# Swaps in a nanobody against a Cro/C1-type HTH protein

The target is a Cro/C1-type HTH DNA-binding domain-containing protein from Paenibacillaceae.

Target sequence: MPGVRSNLKEIMRAKDPNLSIRQLAKDIDYHFDSVRKMYKDEMVQYPRDLIWRLCKYFNVSPGHFIVAVHEDEDFNQ

Starting nanobody sequence: QVQLVEYGGGSVQAGGYLRLSCVASGSSISIYDIGWYRQAPGKERELVASIDVDGKTYYADSVKGRFTISRDNAKNTVYLQMNSLKPEDTAVYYCAAYDENGESAPYWGQGTQVTVSS

Backbone model:
């Protein structure tokens, strides 16, 4: 289905294979449930502050975390 | 709680193939996202491929089109089919199990050596 998808899980695994969302939420000082929702791609609204904290933590731009999914596009194709 | 053991490593000529297995015990592999990682001497461990509980896959650019990850929950096993192997694929290969919610650190296998000679 077209829409917007979170890449948080993939970025965590590529950048730090041992990092948990419990530790990440602690490190960026953000609500655990919000980080979990983004990790599971269950977040309906993306808070501006959360995106900023994640970009700062992983040293990437917002486009790495939030990607459009199109009819002919697969995450890893 | 889950224990992982990698199988299927060995030595092969460039252009060859190997199939790695990540066999779980102590818990069902069906509740874990599984990643295959590799580490060559003197290098950082890198993600090679992953498969989520829902079957969503990811491949590193260096292996895309050559490697295929698959899950067989009935056998409590995740496979990595490695085709068109190159000397630069030489590494110790590890599987990791991530709980579905990512709340704790992953469980790691002990690793299996893959050696590709030219």
């Amino acid at each position: 289905m077209p829409g917007v998808r979170s890449n948080l899980k993939e970025i965590m695994r590529a950048k730090d294979p041992n990092l948990s969302i419990r530790q990440l939420a602690k490190d960026i000082d953000y609500h655990f449930d919000s980080v979990r929702k983004m990790y599971k791609d269950e977040m309906v609204q993306y808070p501006r502050d959360l995106i900023w904290r994640l970009c700062k933590y992983f040293n990437v731009s917002p486009g790495h975390f939030i990607v459009a999914v199109h009819e002919d596009e697969d995450f890893n194709q | 709680q889950v224990q992982l053991v990698e199988y299927g490593g060995g030595s092969v000529q460039a252009g060859g193939y190997l199939r790695l297995s990540c066999v779980a015990s102590g818990s069902s592999i069906s509740i874990y996202d599984i990643g295959w990682y590799r580490q060559a001497p003197g290098k950082e461990r890198e993600l090679v491929a992953s498969i989520d509980v829902d079957g969503k896959t990811y491949y590193a650019d260096s292996v895309k089109g050559r490697f295929t990850i698959s899950r067989d929950n009935a056998k409590n096993t995740v496979y990595l089919q490695m085709n068109s192997l190159k000397p630069e694929d030489t590494a110790v290969y590890y599987c990791a199990a991530y709980d579905e919610n990512g709340e704790s650190a992953p469980y790691w296998g002990q690793g299996t050596q893959v050696t590709v000679s030219s």

All structures and effects on binding described here are computed, not measured.

1. Would Asn101Asp, at a CDR3 residue that hydrogen-bonds to and rests against target Lys40, leave the binder binding any differently from the starting design? No, essentially no differently, as predicted. Asp101 forms a salt bridge with Lys40, apparently an even trade. The start remains the template, the best design so far, on which each round builds.

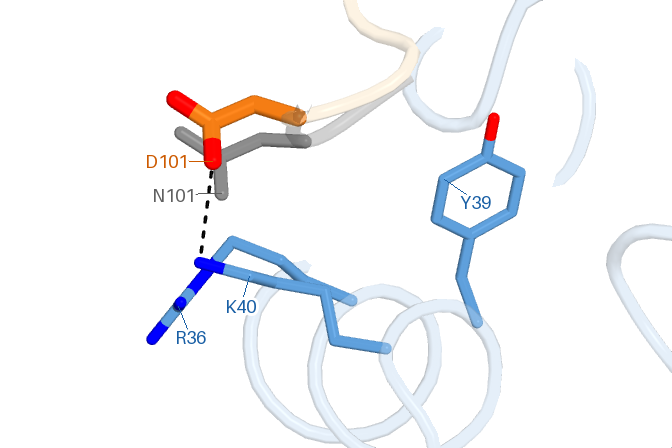
Asn101Asp, with the old side chain gray, the new one orange, and target Arg36, Tyr39 and Lys40 blue. Throughout, dashed lines are the polar contacts of just the one model drawn; the text counts only contacts that most of the models share.

2. With Asp52Asn, at a CDR2 residue salt-bridged to target Lys9, does the binder become less sticky? No, it is predicted to be about equally sticky. Asn52 hydrogen-bonds to target Glu10 and Arg13, perhaps offsetting the lost bridge and binder Glu103's lost contacts with target Ile21, Arg22 and Phe32. The swap is not kept.

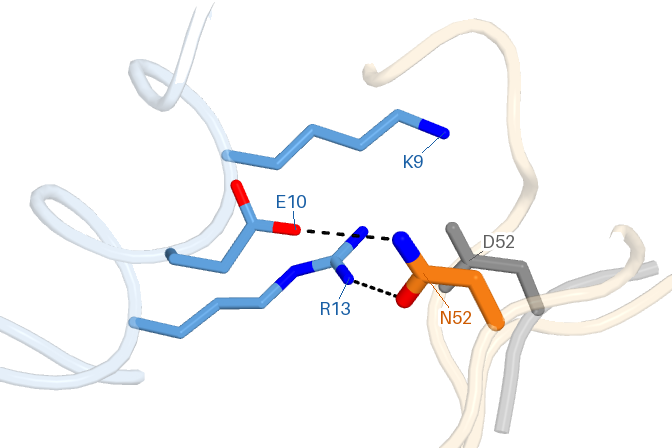
Asp52Asn with target Lys9, Glu10 and Arg13.

3. How would binding shift with Tyr98Val, where the CDR3 tyrosine lies against target Arg13 and Pro17 and hydrogen-bonds to Pro17's backbone? Predicted binding weakens. The binder can no longer be placed reliably, perhaps because a short, nonpolar valine cannot replace those contacts. The template stands.

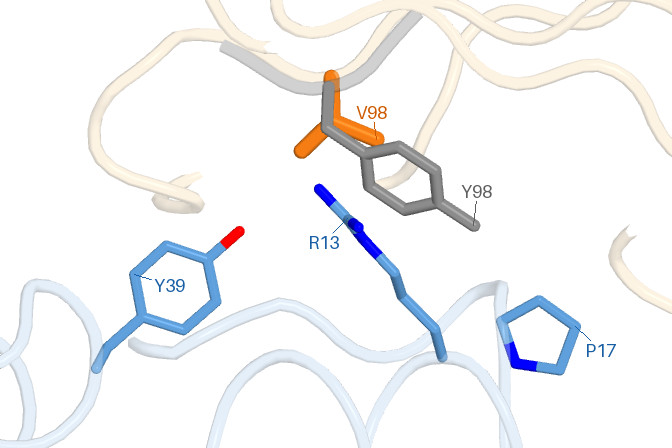
Tyr98Val with target Arg13, Pro17 and Tyr39.

4. Would Tyr98Glu, replacing that same ring on target Arg13 and Pro17, make the binder bind any differently? Yes, it is predicted to bind more strongly, and this becomes the template. The pose shifts, and Glu98 hydrogen-bonds to and leans on target Tyr39. Binder Asp33 leaves target Lys9 and Arg13 for Lys40, while framework Tyr37 and Glu44 settle against target Arg13 and Ala14, respectively. The gain probably reflects this whole rearrangement.

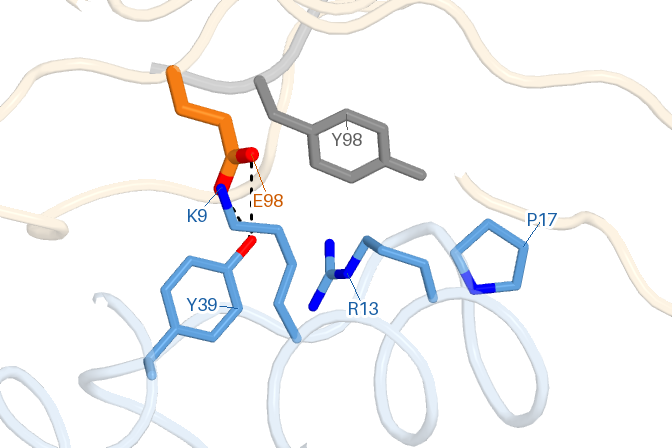
Tyr98Glu with target Lys9, Arg13, Pro17 and Tyr39.

5. Does the binder become less sticky with Asp33Ile, at the CDR1 residue now salt-bridged to target Lys40? Yes, less sticky by prediction. Ile33 finds no lasting contact, which suggests that a hydrophobic side chain cannot stand in for the charge pair. Asp33 stays.

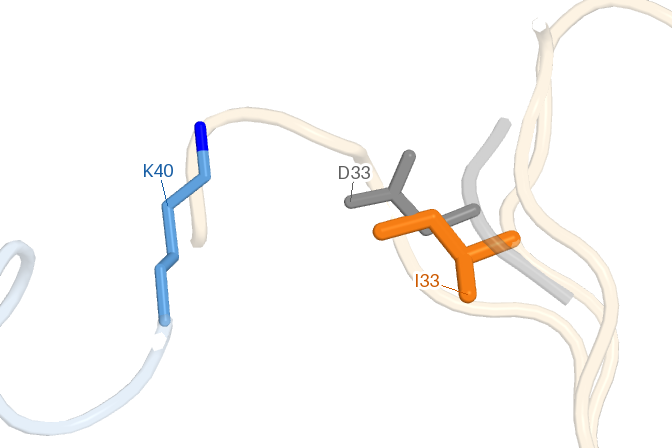
Asp33Ile with target Lys40.

6. How would binding shift if the binder took on Tyr59Met, at a CDR2 residue with no steady target contact in this pose? It is predicted hardly to shift. Met59 is just as unengaged, which probably explains the indifference, and the template is unchanged.

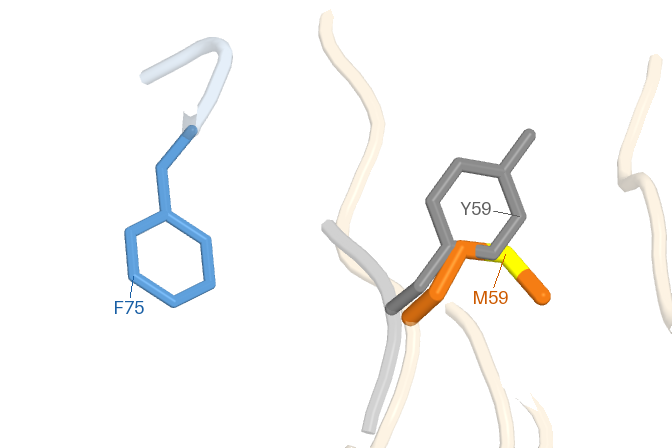
Tyr59Met with target Phe75.

7. Would Glu98Trp, replacing the hydrogen-bond partner of target Tyr39, leave the binder binding differently from the template? Yes, more weakly in the prediction. Trp98 lies against target Arg13 and hydrogen-bonds to Pro17's backbone, while binder Asp33 returns from target Lys40 to Lys9 and Arg13. An aromatic ring here seems to restore the earlier, less favorable arrangement. Glu98 stays.

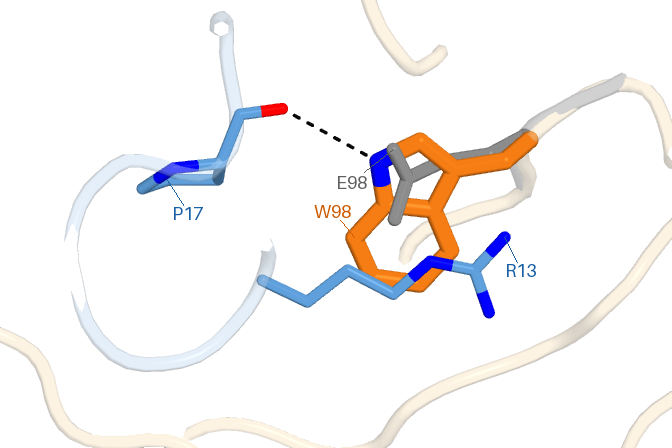
Glu98Trp with target Arg13 and Pro17, the old binder laid onto the new pose.

8. With Asp52Glu, at a residue that now has no steady target partner, does the binder become less sticky? No, it is predicted to become stickier, and the swap joins the template. Binder Lys56 gains a hydrogen bond to the backbone of target Lys40, but Glu52 sits near the like-charged target Glu42. Longer reach toward Lys40 may help, though the contacts do not clearly explain the gain.

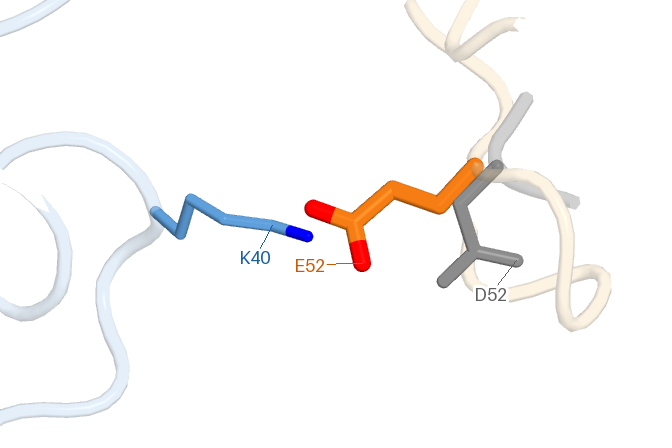
Asp52Glu with target Lys40.

9. Binder Lys56 and Gly102 hydrogen-bond to the backbones of target Lys40 and Arg22, respectively, while binder Tyr58 rests on target Arg5 and hydrogen-bonds to Glu10. How would binding shift with Lys56Glu + Tyr58Glu + Gly102Leu? It is predicted to weaken greatly, so the template stands. Glu56 loses contact, Glu58 faces the like charge of target Glu10, and Leu102 trades the backbone bond for contact with target Ile21, Arg36, Tyr39 and Lys40. Repulsion and lost hydrogen bonds may both contribute.

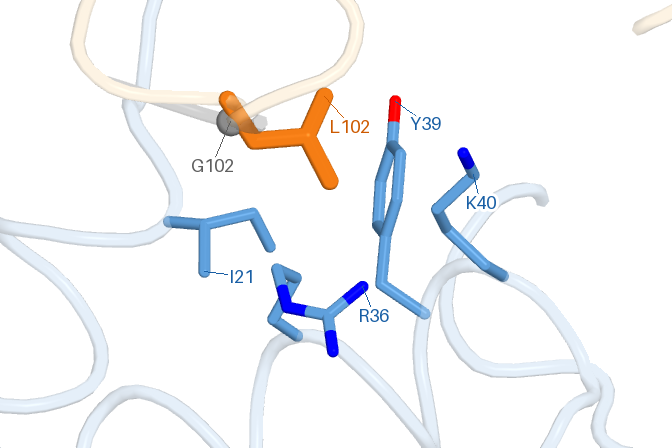
Gly102Leu with target Ile21, Arg36, Tyr39 and Lys40.

10. Would Glu52Tyr + Glu98Leu + Gly102Tyr alter binding, given that Glu52 lies near target Glu42, Glu98 bonds to target Tyr39, and Gly102 to target Arg22's backbone? Yes, predicted binding is far weaker, and the swaps are dropped. No dependable pose emerges, so contacts cannot explain the loss, although removing acids and adding bulk plausibly suits this basic surface poorly.

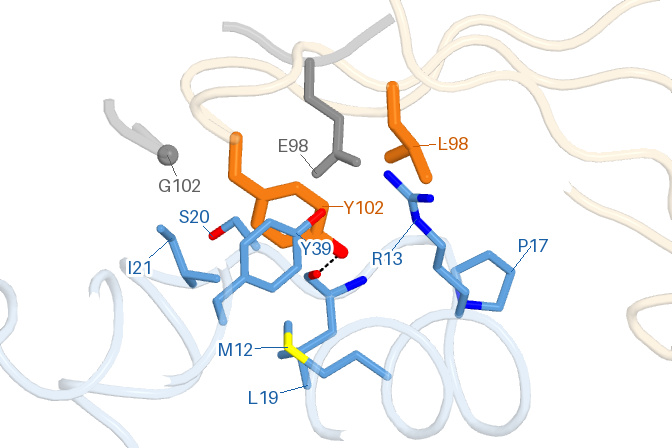
Gly102Tyr and Glu98Leu with target residues including Arg13, Pro17, Ile21 and Tyr39.

11. Binder Ser50 grazes target Lys9, Glu52 neighbors target Glu42, and Gly102 pairs with target Arg22's backbone. Does Ser50Val + Glu52Asp + Gly102Val make the binder less sticky? Yes, it is computed to be less sticky, and the template holds. Val50 and Asp52 make no lasting contact, and Val102 presses on target Ile21, Tyr39 and Lys40 without the backbone bond. That loss and the reversal of round 8 are both possible causes.

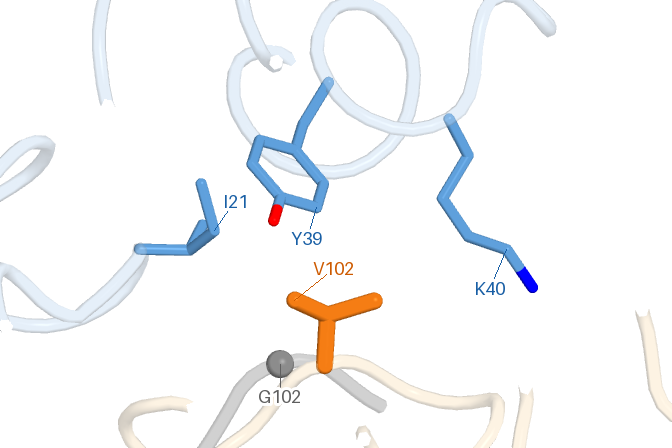
Gly102Val with target Ile21, Tyr39 and Lys40.

12. In CDR3, Asp99 has no steady partner, Asn101 brushes target Phe32 and Arg36, and Ser104 brushes target Ser20. How would binding shift with Asp99Arg + Asn101Asp + Ser104Met? It is predicted to strengthen, and all three enter the template. Their own contacts are unchanged, but binder Glu100 gains a salt bridge with target Lys40, while binder Lys56 and Pro106 release target Lys40 and Asn18. The effect may be indirect, through the loop's shape, and no single swap can be credited.

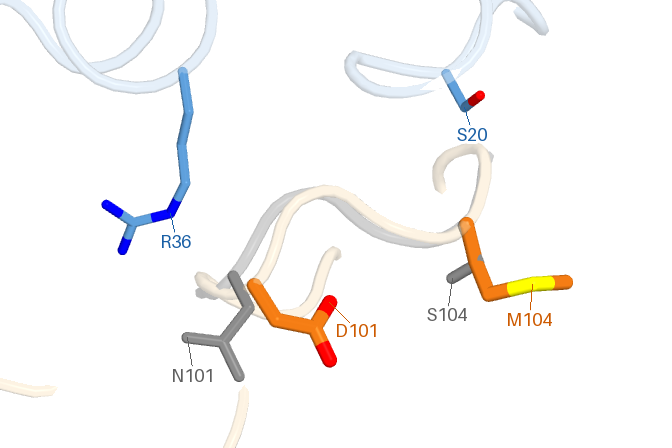
Asn101Asp and Ser104Met with target Ser20 and Arg36.

13. Would Asp101Trp, at a residue that only skims target Phe32 and Arg36, leave the binder binding any differently? Yes, far more weakly, as modelled. Trp101 lies against Arg36, but the salt bridges from binder Glu100 to target Lys40 and binder Glu103 to target Arg22 disappear. The large ring probably displaces its acidic neighbors. Asp101 stays.

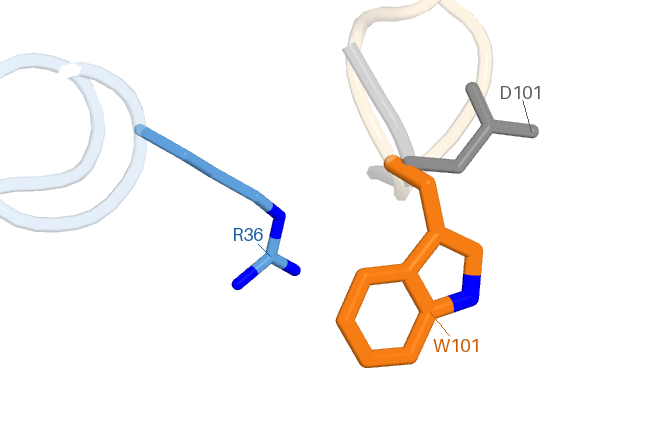
Asp101Trp with target Arg36.

14. Binder Ser50 grazes target Lys9, Tyr58 meets target Arg5 and Glu10, and Gly102 bonds to target Arg22's backbone. With Ser50Asp + Tyr58Phe + Gly102Val, is the binder less sticky? Yes, much less by prediction, and none is kept. Asp50 gains a salt bridge with Lys9, but Phe58 and Val102 lack their predecessors' hydrogen bonds. Val102 lies against target Arg36, Tyr39 and Lys40, and binder Glu52 and Glu100 lose salt bridges to that lysine, possibly through crowding.

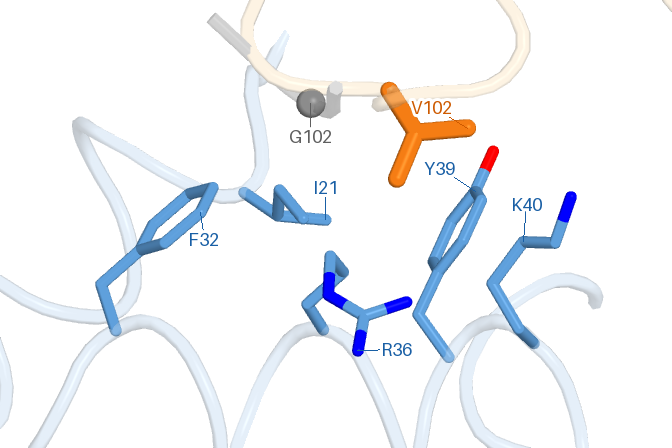
Gly102Val with target Ile21, Phe32, Arg36, Tyr39 and Lys40.

15. How would binding shift with Glu52Asp + Glu98Tyr + Glu100Ala, where Glu52 and Glu100 pair with target Lys40 and Glu98 bonds to target Tyr39? It is expected to weaken sharply, so the template stays. In a different pose, Asp52 pairs with target Lys9, Tyr98 returns to target Arg13 and Pro17, and Ala100 scarcely reaches Tyr39. Together, the glutamates appear to hold the preferred pose.

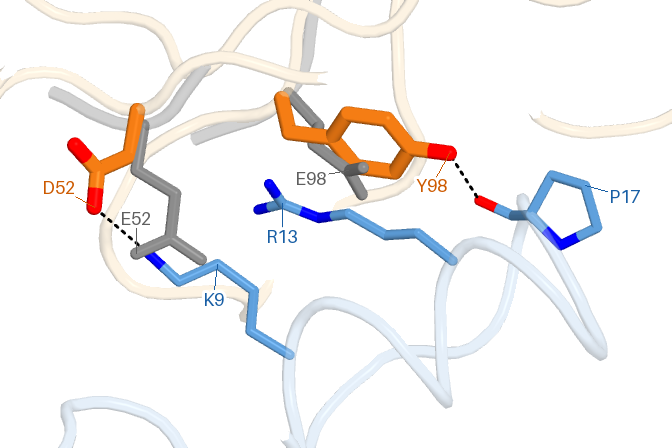
Glu98Tyr and Glu52Asp with target Lys9, Arg13 and Pro17, the old binder laid onto the new pose.

16. Would Glu98Phe alone, at the residue bonded to target Tyr39, change how the binder binds? Yes, it is predicted to bind more weakly. The pose changes, with Phe98 against target Arg13 and Pro17. Like tyrosine and tryptophan, this ring seems to draw position 98 toward that patch and away from Tyr39. Glu98 is retained.

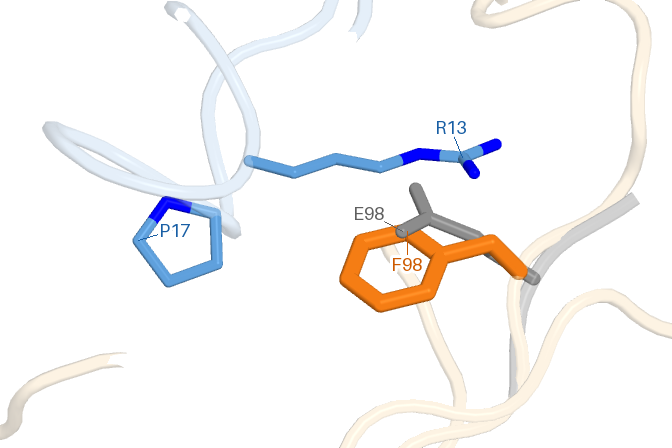
Glu98Phe with target Arg13 and Pro17, the old binder laid onto the new pose.

17. Binder Glu52 pairs with target Lys40, Met104 skims target Ser20, and Pro106 rests on target Arg13. Does Glu52Asp + Met104Asp + Pro106Ala make the binder less sticky? Yes, it is predicted to be far less sticky, and the template stands. The pose is too uncertain for contacts to say why, but a shorter acid and a loop without its rigid proline could both matter.

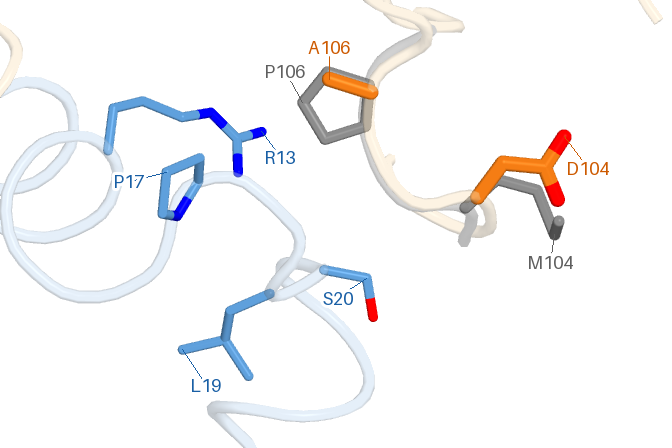
Pro106Ala and Met104Asp with target Arg13, Pro17, Leu19 and Ser20.

18. Binder Lys56 grazes target Lys40, Tyr58 meets target Arg5 and Glu10, and Glu100 bonds to target Arg36 and Lys40. How would binding shift with Lys56Ile + Tyr58His + Glu100Ser? It is predicted to stay about level, and the swaps are not adopted. Ile56 has no steady contact, but His58 reproduces the tyrosine's contacts, and Ser100 keeps the backbone bond to Arg36 while hydrogen-bonding to Lys40. These polar replacements probably do much the same job.

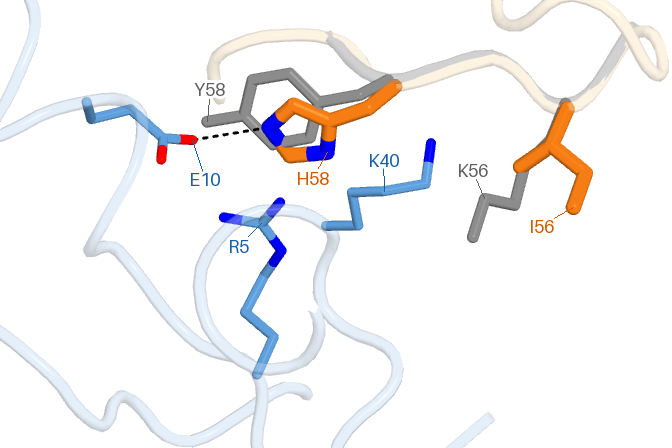
Tyr58His and Lys56Ile with target Arg5, Glu10 and Lys40.

19. Would Ala105Ser, at a CDR3 residue nestled against target Asn18, leave the binder binding any differently? No, predicted binding is essentially the same, and Ala105 stays. Ser105 adds a hydrogen bond to Asn18's backbone, and binder Pro106 regains contact with Asn18. The new bond may merely replace one to water.

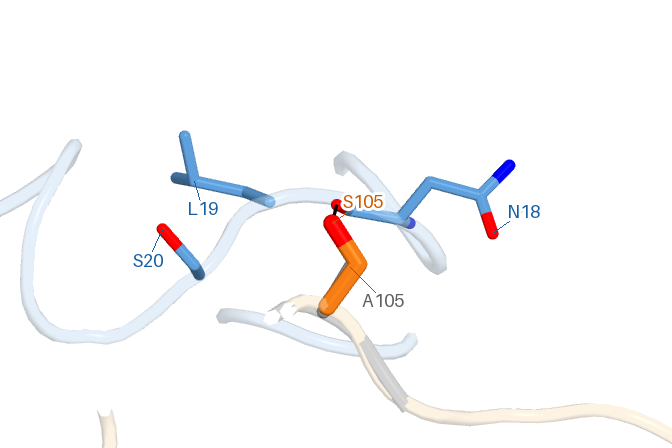
Ala105Ser with target Asn18, Leu19 and Ser20.

The best design overall is the template from round 12, carrying Asp52Glu + Tyr98Glu + Asp99Arg + Asn101Asp + Ser104Met. It is predicted to bind far better than the start, with a confidently modelled interface.

Final sequence: QVQLVEYGGGSVQAGGYLRLSCVASGSSISIYDIGWYRQAPGKERELVASIEVDGKTYYADSVKGRFTISRDNAKNTVYLQMNSLKPEDTAVYYCAAEREDGEMAPYWGQGTQVTVSS

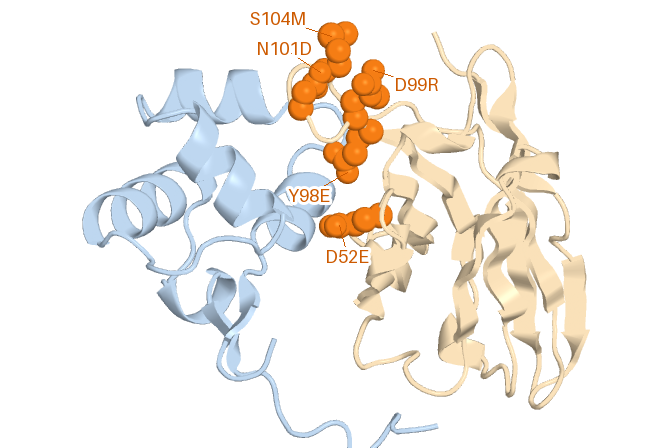
The whole final complex, with the target pale blue, the binder pale orange, and side chains that differ from the start as orange spheres.

What does this target want from a binder? The predictions favor acids facing its basic residues: binder Asp33, Glu52 and Glu100 around target Lys40, and binder Glu103 at target Arg22. Serine appears tolerable at position 100, though it is seen only alongside other swaps. At position 98 they favor glutamate, which bonds to target Tyr39 and seems to set the pose.

They also favor keeping binder Gly102, paired with target Arg22's backbone, and a hydrogen-bonding ring at position 58 beside target Arg5 and Glu10. Binder Tyr37, Glu44, Leu47, Ala105, Pro106 and Trp108 supply packing along the target from Glu10 to Asn18.

The predictions disfavor aromatics or valine at binder position 98, isoleucine at 33 and tryptophan at 101. Every design with a larger residue at 102 also fares worse, though always with other swaps present.